User: Which surface of the target does this binder cover? The target is a bacterial DNA-binding protein, and the binder is an 82-residue minibinder.

Target: MSDSDDTVGQDFDEAVNMTAKQLSDWLETDESQSVGQDDGGESVGHRSGRHIVEILQKKKGERTDSDQEHMRKVVGYVHRHLAQRPDGDVTETRWRYSLMNWGHDPLKD

Starting binder: DFKAFLRDILEEAKDGLSEKAFNNEFWRAADAAAKGESLGSGASPATARRNSRRAYSFYEKWILEVDPETMSLRDFIRKELQ

Computed backbone of the complex, before any changes:
Amino acid sequence: MSDSDDTVGQDFDEAVNMTAKQLSDWLETDESQSVGQDDGGESVGHRSGRHIVEILQKKKGERTDSDQEHMRKVVGYVHRHLAQRPDGDVTETRWRYSLMNWGHDPLKD
Amino acid sequence: DFKAFLRDILEEAKDGLSEKAFNNEFWRAADAAAKGESLGSGASPATARRNSRRAYSFYEKWILEVDPETMSLRDFIRKELQ
Repeated sequence: MSDSDDTVGQDFDEAVNMTAKQLSDWLETDESQSVGQDDGGESVGHRSGRHIVEILQKKKGERTDSDQEHMRKVVGYVHRHLAQRPDGDVTETRWRYSLMNWGHDPLKD
Repeated sequence: DFKAFLRDILEEAKDGLSEKAFNNEFWRAADAAAKGESLGSGASPATARRNSRRAYSFYEKWILEVDPETMSLRDFIRKELQ
């Protein structure tokens, strides 16, 4: 096995299965905001989605250390949240909407 | 209040639930609260909806800040209630 220096990038590319446009459009919907905002403003997840759009719009060589740290968080969130998948149809569930804020639509799997 | 909401979830969950099954109950309670439904404590619909939004933020905190090998969501809730 060779060096795993680019493991975060590979994991991120697998975890984020929405395009920048798909995610940007999603973040403007009421459904996205129903799990992405509270009485005090924008949630961590909705803000995360906006950062993911920025990362996806960059060339890979332009990703900063801060982007790399966020990419690790995204991989962790997506993996742990997928493990919490509820039984039944998830199409119109807040579980799915929360996952989509982090760039992963389980219906595209 | 939100701590009362968390207590109601712990109280209604059966002791033998797996971590996944408990987390499913947490999501179900949060989804019901989003519709203005209260658990047994009788919270107003407005309070229930606030609890739902706080529940999603609380869950995200657990996902992002806690090593899953050291603390389940159930234990994270118990810690919050101490």

Advisor: Its second and third helices cover a patch of target helices and neighboring loops. All structures and binding effects here are computed and would need experiments to confirm them.

User: What happens on changing the binder's aspartate 67 to glycine?

Advisor: Asp67 sits in a loop with no lasting target contact. The replacement is predicted to be helpful, making this variant the incumbent, the design that edits build on and are compared with. Gly67 only grazes target Arg80, but binder Glu69 gains a salt bridge to it, and binder Trp27 and Asp31 meet target Arg94. Glycine's flexibility may let the loop settle.

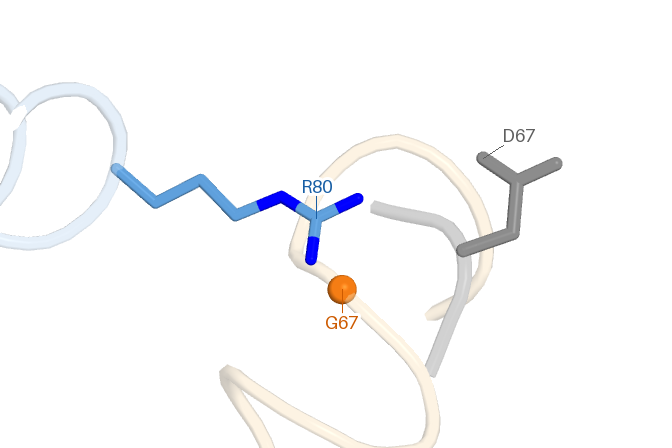
Aspartate 67 to glycine, overlaid near target Arg80, with the old side chain gray, the new orange and target residues blue. Throughout, dashed lines are the polar contacts of just the one model drawn; only those that persist from model to model count as bonds in the text.

User: And leucine 64 to aspartate?

Advisor: Leu64, in the third helix, rests against target Tyr77 and Trp102. Predicted affinity decreases sharply, and the variant cannot be placed reliably. Burying a charge against these rings is probably costly.

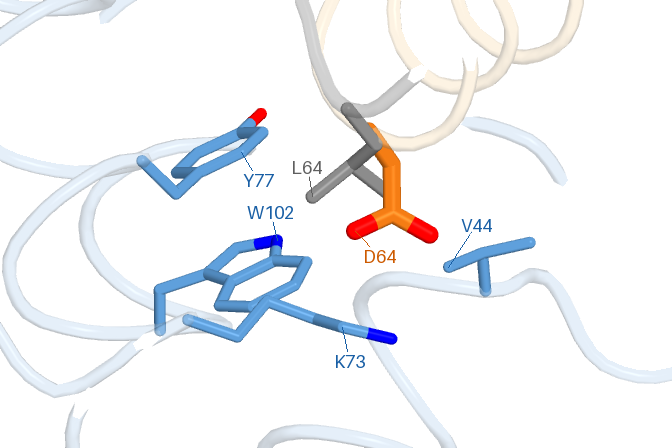
Leucine 64 to aspartate, near target Tyr77 and Trp102.

User: What about arginine 53 to serine?

Advisor: Arg53, on the same helix, lies along target Ser34, Gly36, Gln37 and Asp38. The replacement is predicted to be harmless, but is not kept. Serine hydrogen-bonds to the backbone of target Gln37, perhaps offsetting the lost packing.

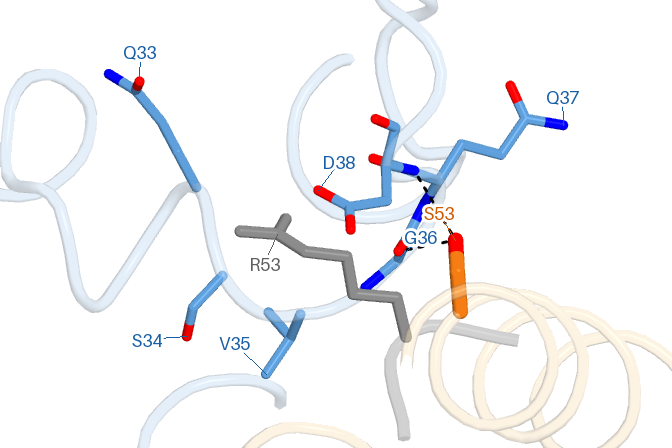
Arginine 53 to serine, near target Gln37 and Asp38.

User: Isoleucine 63 to leucine?

Advisor: Ile63 touches target Tyr77 and Arg80, and its backbone hydrogen-bonds to the latter. Predicted affinity is about the same, so the incumbent stays. Leucine, similarly sized and nonpolar, preserves these contacts and also reaches target His81.

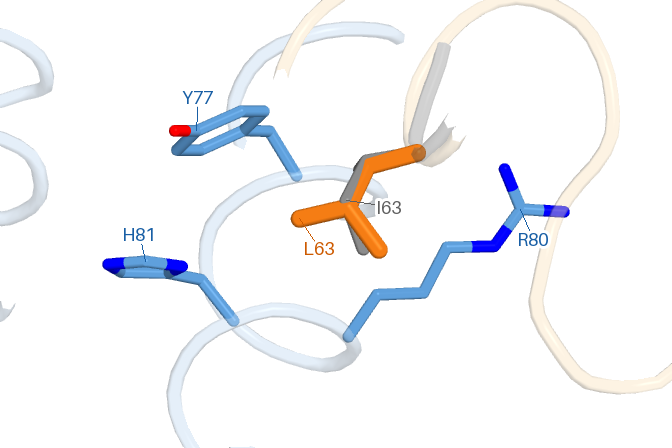
Isoleucine 63 to leucine, near target Tyr77, Arg80 and His81.

User: How does asparagine 24 to tyrosine fare?

Advisor: Asn24, in the second helix, hydrogen-bonds to the backbone and side chain of target Asp87. The calculation is indifferent, and asparagine stays. Tyrosine leans on target Pro86, possibly compensating for the lost bonds.

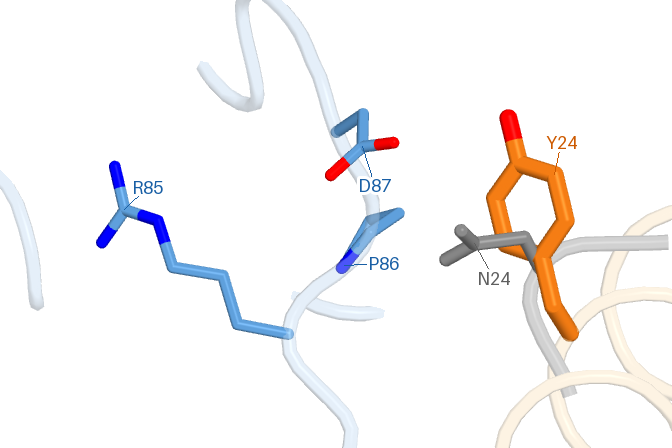
Asparagine 24 to tyrosine, near target Pro86 and Asp87.

User: Tyrosine 59 to valine?

Advisor: Tyr59, in the third helix, hydrogen-bonds to target His81 and lies against it and Gln84. Predicted affinity hardly moves, leaving the incumbent in place. Valine only brushes His81, but binder Trp27 gains contacts with target Gln84 and Pro86, which may make up the difference.

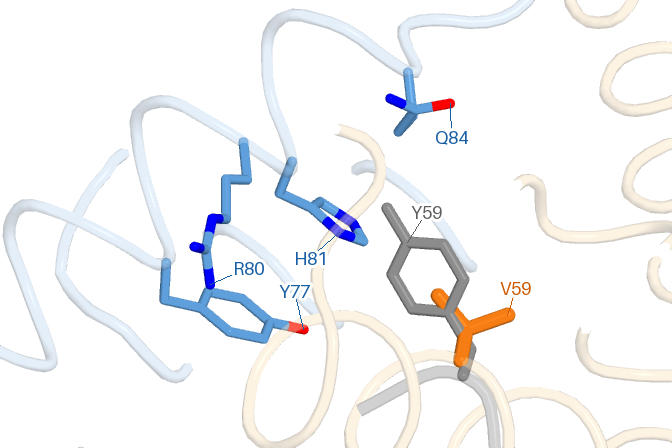
Tyrosine 59 to valine, near target His81 and Gln84.

User: What does glutamate 60 to lysine do?

Advisor: Glu60, next along that helix, touches target Tyr77. The calculation strongly disfavors lysine and yields no dependable bound arrangement. The site may tolerate positive charge poorly.

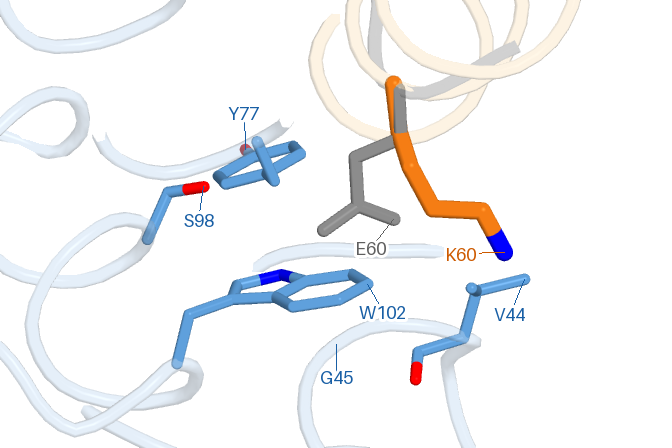
Glutamate 60 to lysine, overlaid near target Val44, Gly45 and Tyr77.

User: And glutamate 11 to lysine?

Advisor: Glu11, in the first helix, has no stable target contact. The variant is predicted to bind more tightly and becomes the incumbent. Lys11 has none either, so contacts do not explain the gain.

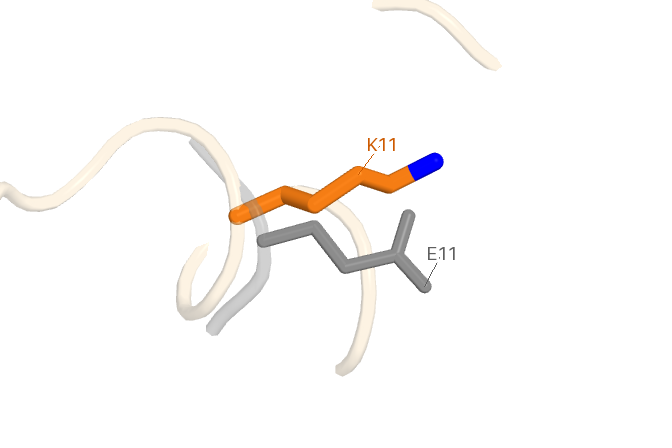
Glutamate 11 to lysine, with no target residue close enough to draw.

User: Leucine 64 to valine?

Advisor: Leu64 still lies against target Tyr77 and Trp102. Predicted affinity is lower. Valine touches target Lys73 and Trp102 but misses Tyr77, suggesting that reach matters as well as nonpolar character.

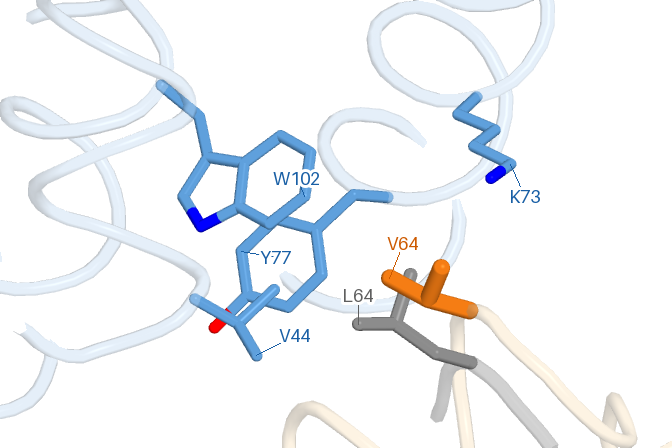
Leucine 64 to valine, near target Lys73, Tyr77 and Trp102.

User: What about glutamate 60 to lysine on this incumbent?

Advisor: Here Glu60 touches target Val44 and Tyr77 and hydrogen-bonds to the backbone of Gly45. The replacement is predicted to be very harmful, and the binder's placement becomes uncertain. Lysine cannot accept a hydrogen bond as glutamate does, which may contribute.

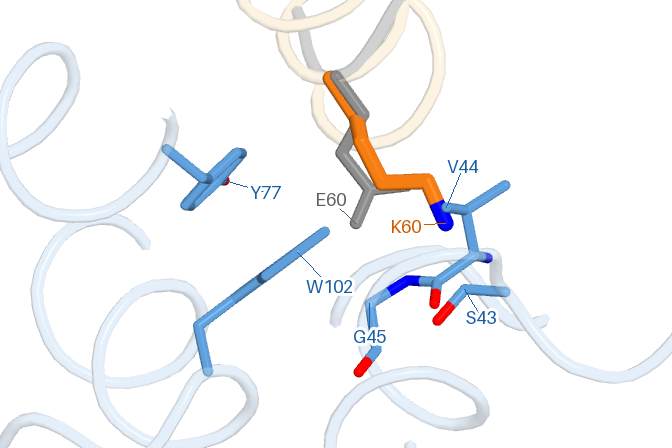
Glutamate 60 to lysine, overlaid near target Val44, Gly45 and Tyr77.

User: Arginine 53 to glutamate?

Advisor: Arg53 contacts target Gln37 and Asp38, hydrogen-bonding to the former's backbone. This variant is predicted to bind more weakly. Glutamate retains only packing against Gln37. Since serine is tolerated, repulsion from Asp38 seems a likelier cause than losing arginine.

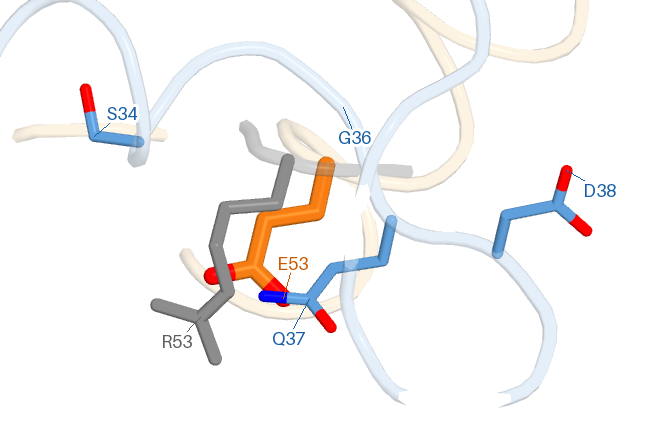
Arginine 53 to glutamate, near target Gln37 and Asp38.

User: How about alanine 30 to valine?

Advisor: Ala30, in the second helix, makes no consistent target contact. Predicted affinity increases greatly, giving a new incumbent. Valine reaches target Arg94, while binder Lys20 gains a salt bridge to target Asp87, binder Asn24 presses against that aspartate, and binder Trp27 meets target Pro86. The added bulk plausibly fills a gap and steadies the helix.

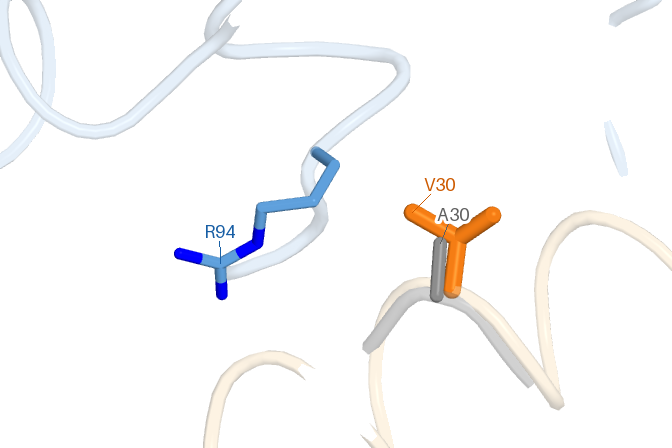
Alanine 30 to valine, near target Arg94.

User: Aspartate 31 to tryptophan?

Advisor: Neighboring Asp31 touches target Thr93 and holds target Arg94 through a salt bridge and a hydrogen bond to its backbone. Predicted affinity is much lower. Tryptophan lies against target Pro86, Thr93 and Arg94 but makes neither polar link, and binder contacts with target Asp87 are lost. Packing appears a poor substitute.

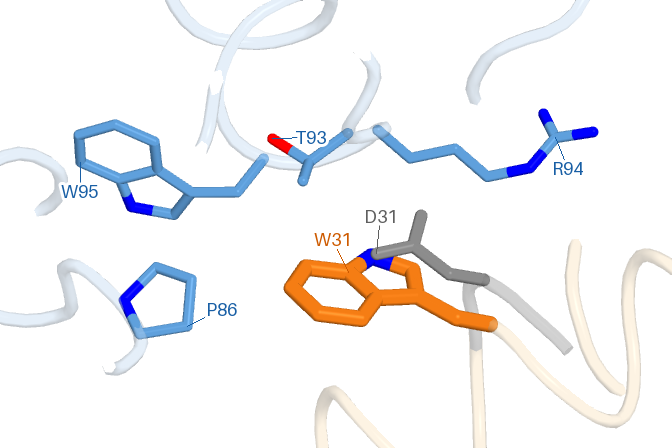
Aspartate 31 to tryptophan, near target Pro86, Thr93 and Arg94.

User: And aspartate 31 to asparagine?

Advisor: Asp31 starts with the same links to target Thr93 and Arg94. The calculation heavily disfavors this replacement. Asparagine keeps the packing and the hydrogen bond but loses the salt bridge. That points to the charge, although some contacts elsewhere also disappear.

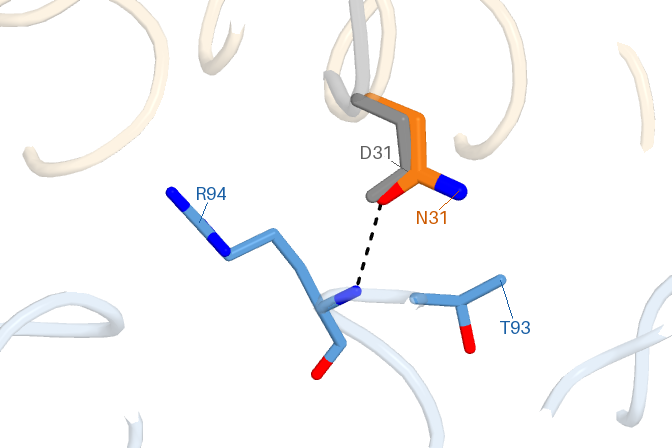
Aspartate 31 to asparagine, near target Thr93 and Arg94.

User: What does glutamate 60 to lysine do with binder Val30 present?

Advisor: In this round Glu60 touches only target Val44. The variant is predicted to bind far more weakly, again without a trustworthy placement. The intolerance seems independent of the edits carried forward.

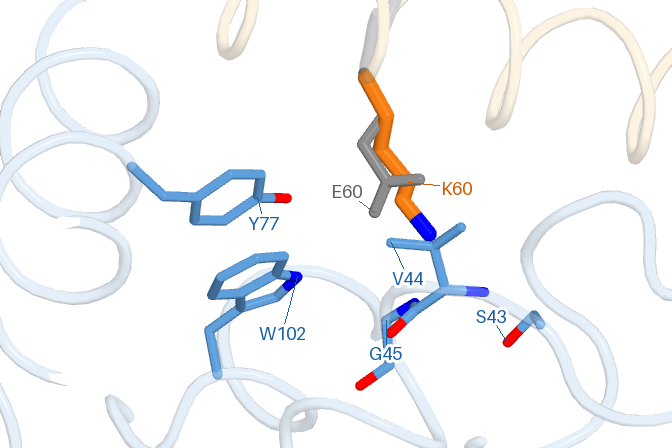
Glutamate 60 to lysine, overlaid near target Val44 and Gly45.

User: Glutamate 60 to alanine?

Advisor: Glu60 again begins against target Val44. Predicted affinity decreases steeply. Alanine makes no lasting contact, which suggests that glutamate itself contributes and that lysine's charge is only part of the problem.

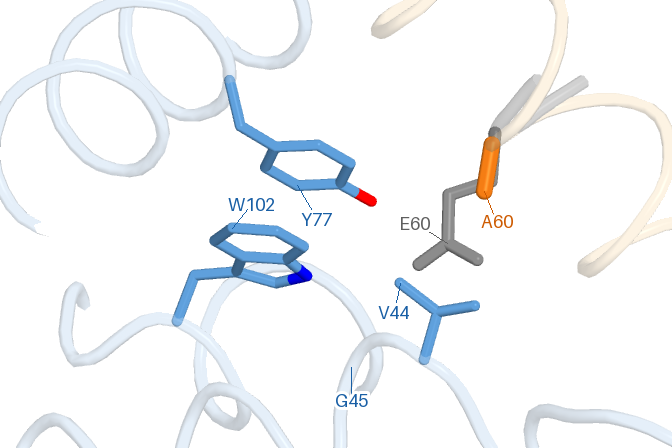
Glutamate 60 to alanine, near target Val44 and Gly45.

User: Tyrosine 59 to arginine?

Advisor: Tyr59 rests on target His81 and Gln84, hydrogen-bonding to the histidine. The replacement is predicted to be very harmful. Arginine keeps that bond but loses the packing, and binder Val30 parts from target Arg94. Valine is tolerated on an earlier incumbent, so arginine's charge or length may matter more than the missing ring.

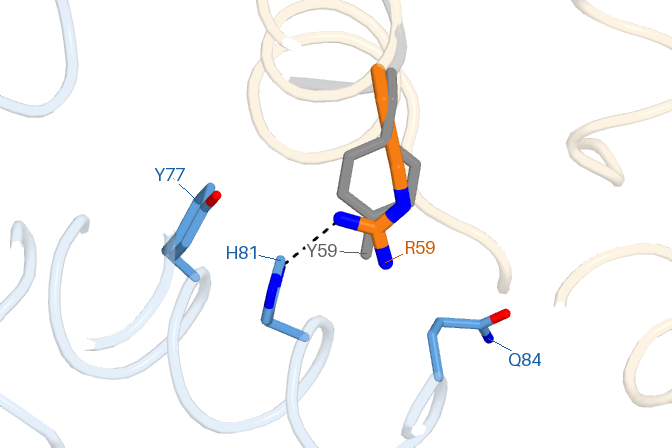
Tyrosine 59 to arginine, near target His81 and Gln84.

User: What about aspartate 31 to tyrosine?

Advisor: Asp31 contacts target Thr93 and pairs with target Arg94. Predicted affinity is far lower. Tyrosine touches only Thr93, consistent with a need for negative charge opposite the arginine.

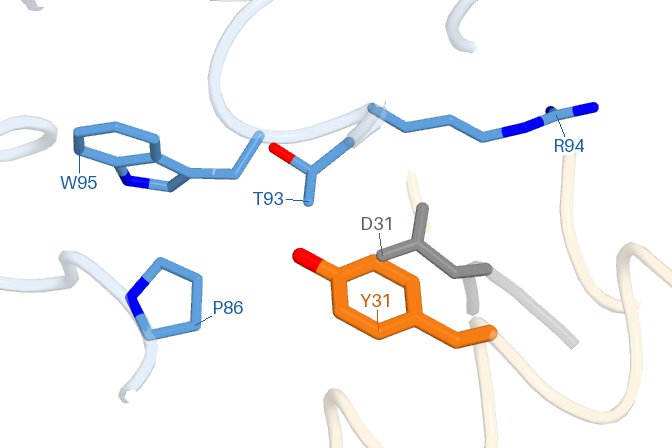
Aspartate 31 to tyrosine, near target Thr93 and Arg94.

User: And asparagine 24 to tyrosine on this incumbent?

Advisor: Asn24 now nestles against target Asp87 as well as hydrogen-bonding to it. This time the variant is predicted to bind much more weakly. Tyrosine touches target Pro86 and Asp87 without those bonds, and binder Trp27 loses Pro86. With Val30 present, the helix may have less room for a ring than in the earlier round.

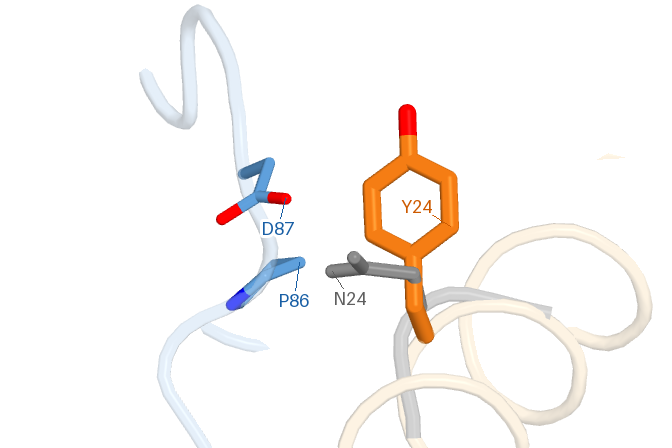
Asparagine 24 to tyrosine, near target Pro86 and Asp87.

User: Which design comes out best overall?

Advisor: The one combining aspartate 67 to glycine, glutamate 11 to lysine and alanine 30 to valine. Its predicted affinity is far higher than the starting binder's, and its interface is modelled with confidence.

Final binder: DFKAFLRDILKEAKDGLSEKAFNNEFWRAVDAAAKGESLGSGASPATARRNSRRAYSFYEKWILEVGPETMSLRDFIRKELQ

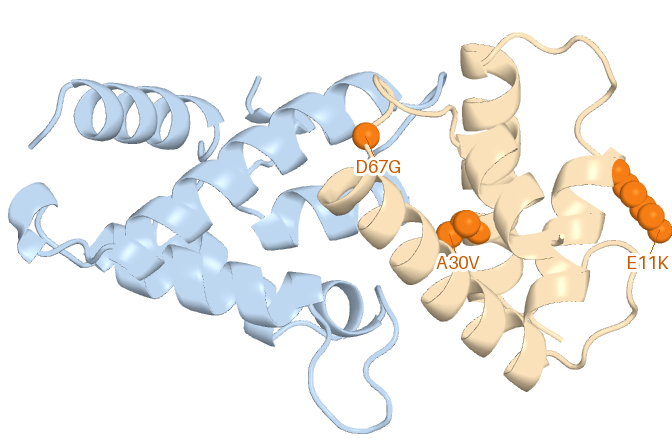
The final complex, with the target pale blue, the binder pale orange and the changed side chains as orange spheres.

User: So what does this target want from a binder?

Advisor: On the binder's second helix, the predictions favor a compact nonpolar Val30 and a negatively charged Asp31 against target Arg94, with a small polar Asn24 bonding to target Asp87. Binder Trp27 lies between them against target His81 and Trp95, though no round tests it.

On the third helix, they favor glutamate at 60 near target Val44, and leucine at 64 to span target Tyr77 and Trp102. Binder position 63 accepts isoleucine or leucine, and positions 53 and 59 tolerate smaller residues, at least on an earlier incumbent. Glycine at 67 and lysine at 11 are favored despite little or no direct contact.

The predictions argue against negative charge at binder positions 53 and 64, shortening Leu64, arginine at 59, removing the acid at 31 or 60, and tyrosine at 24 once Val30 is in place.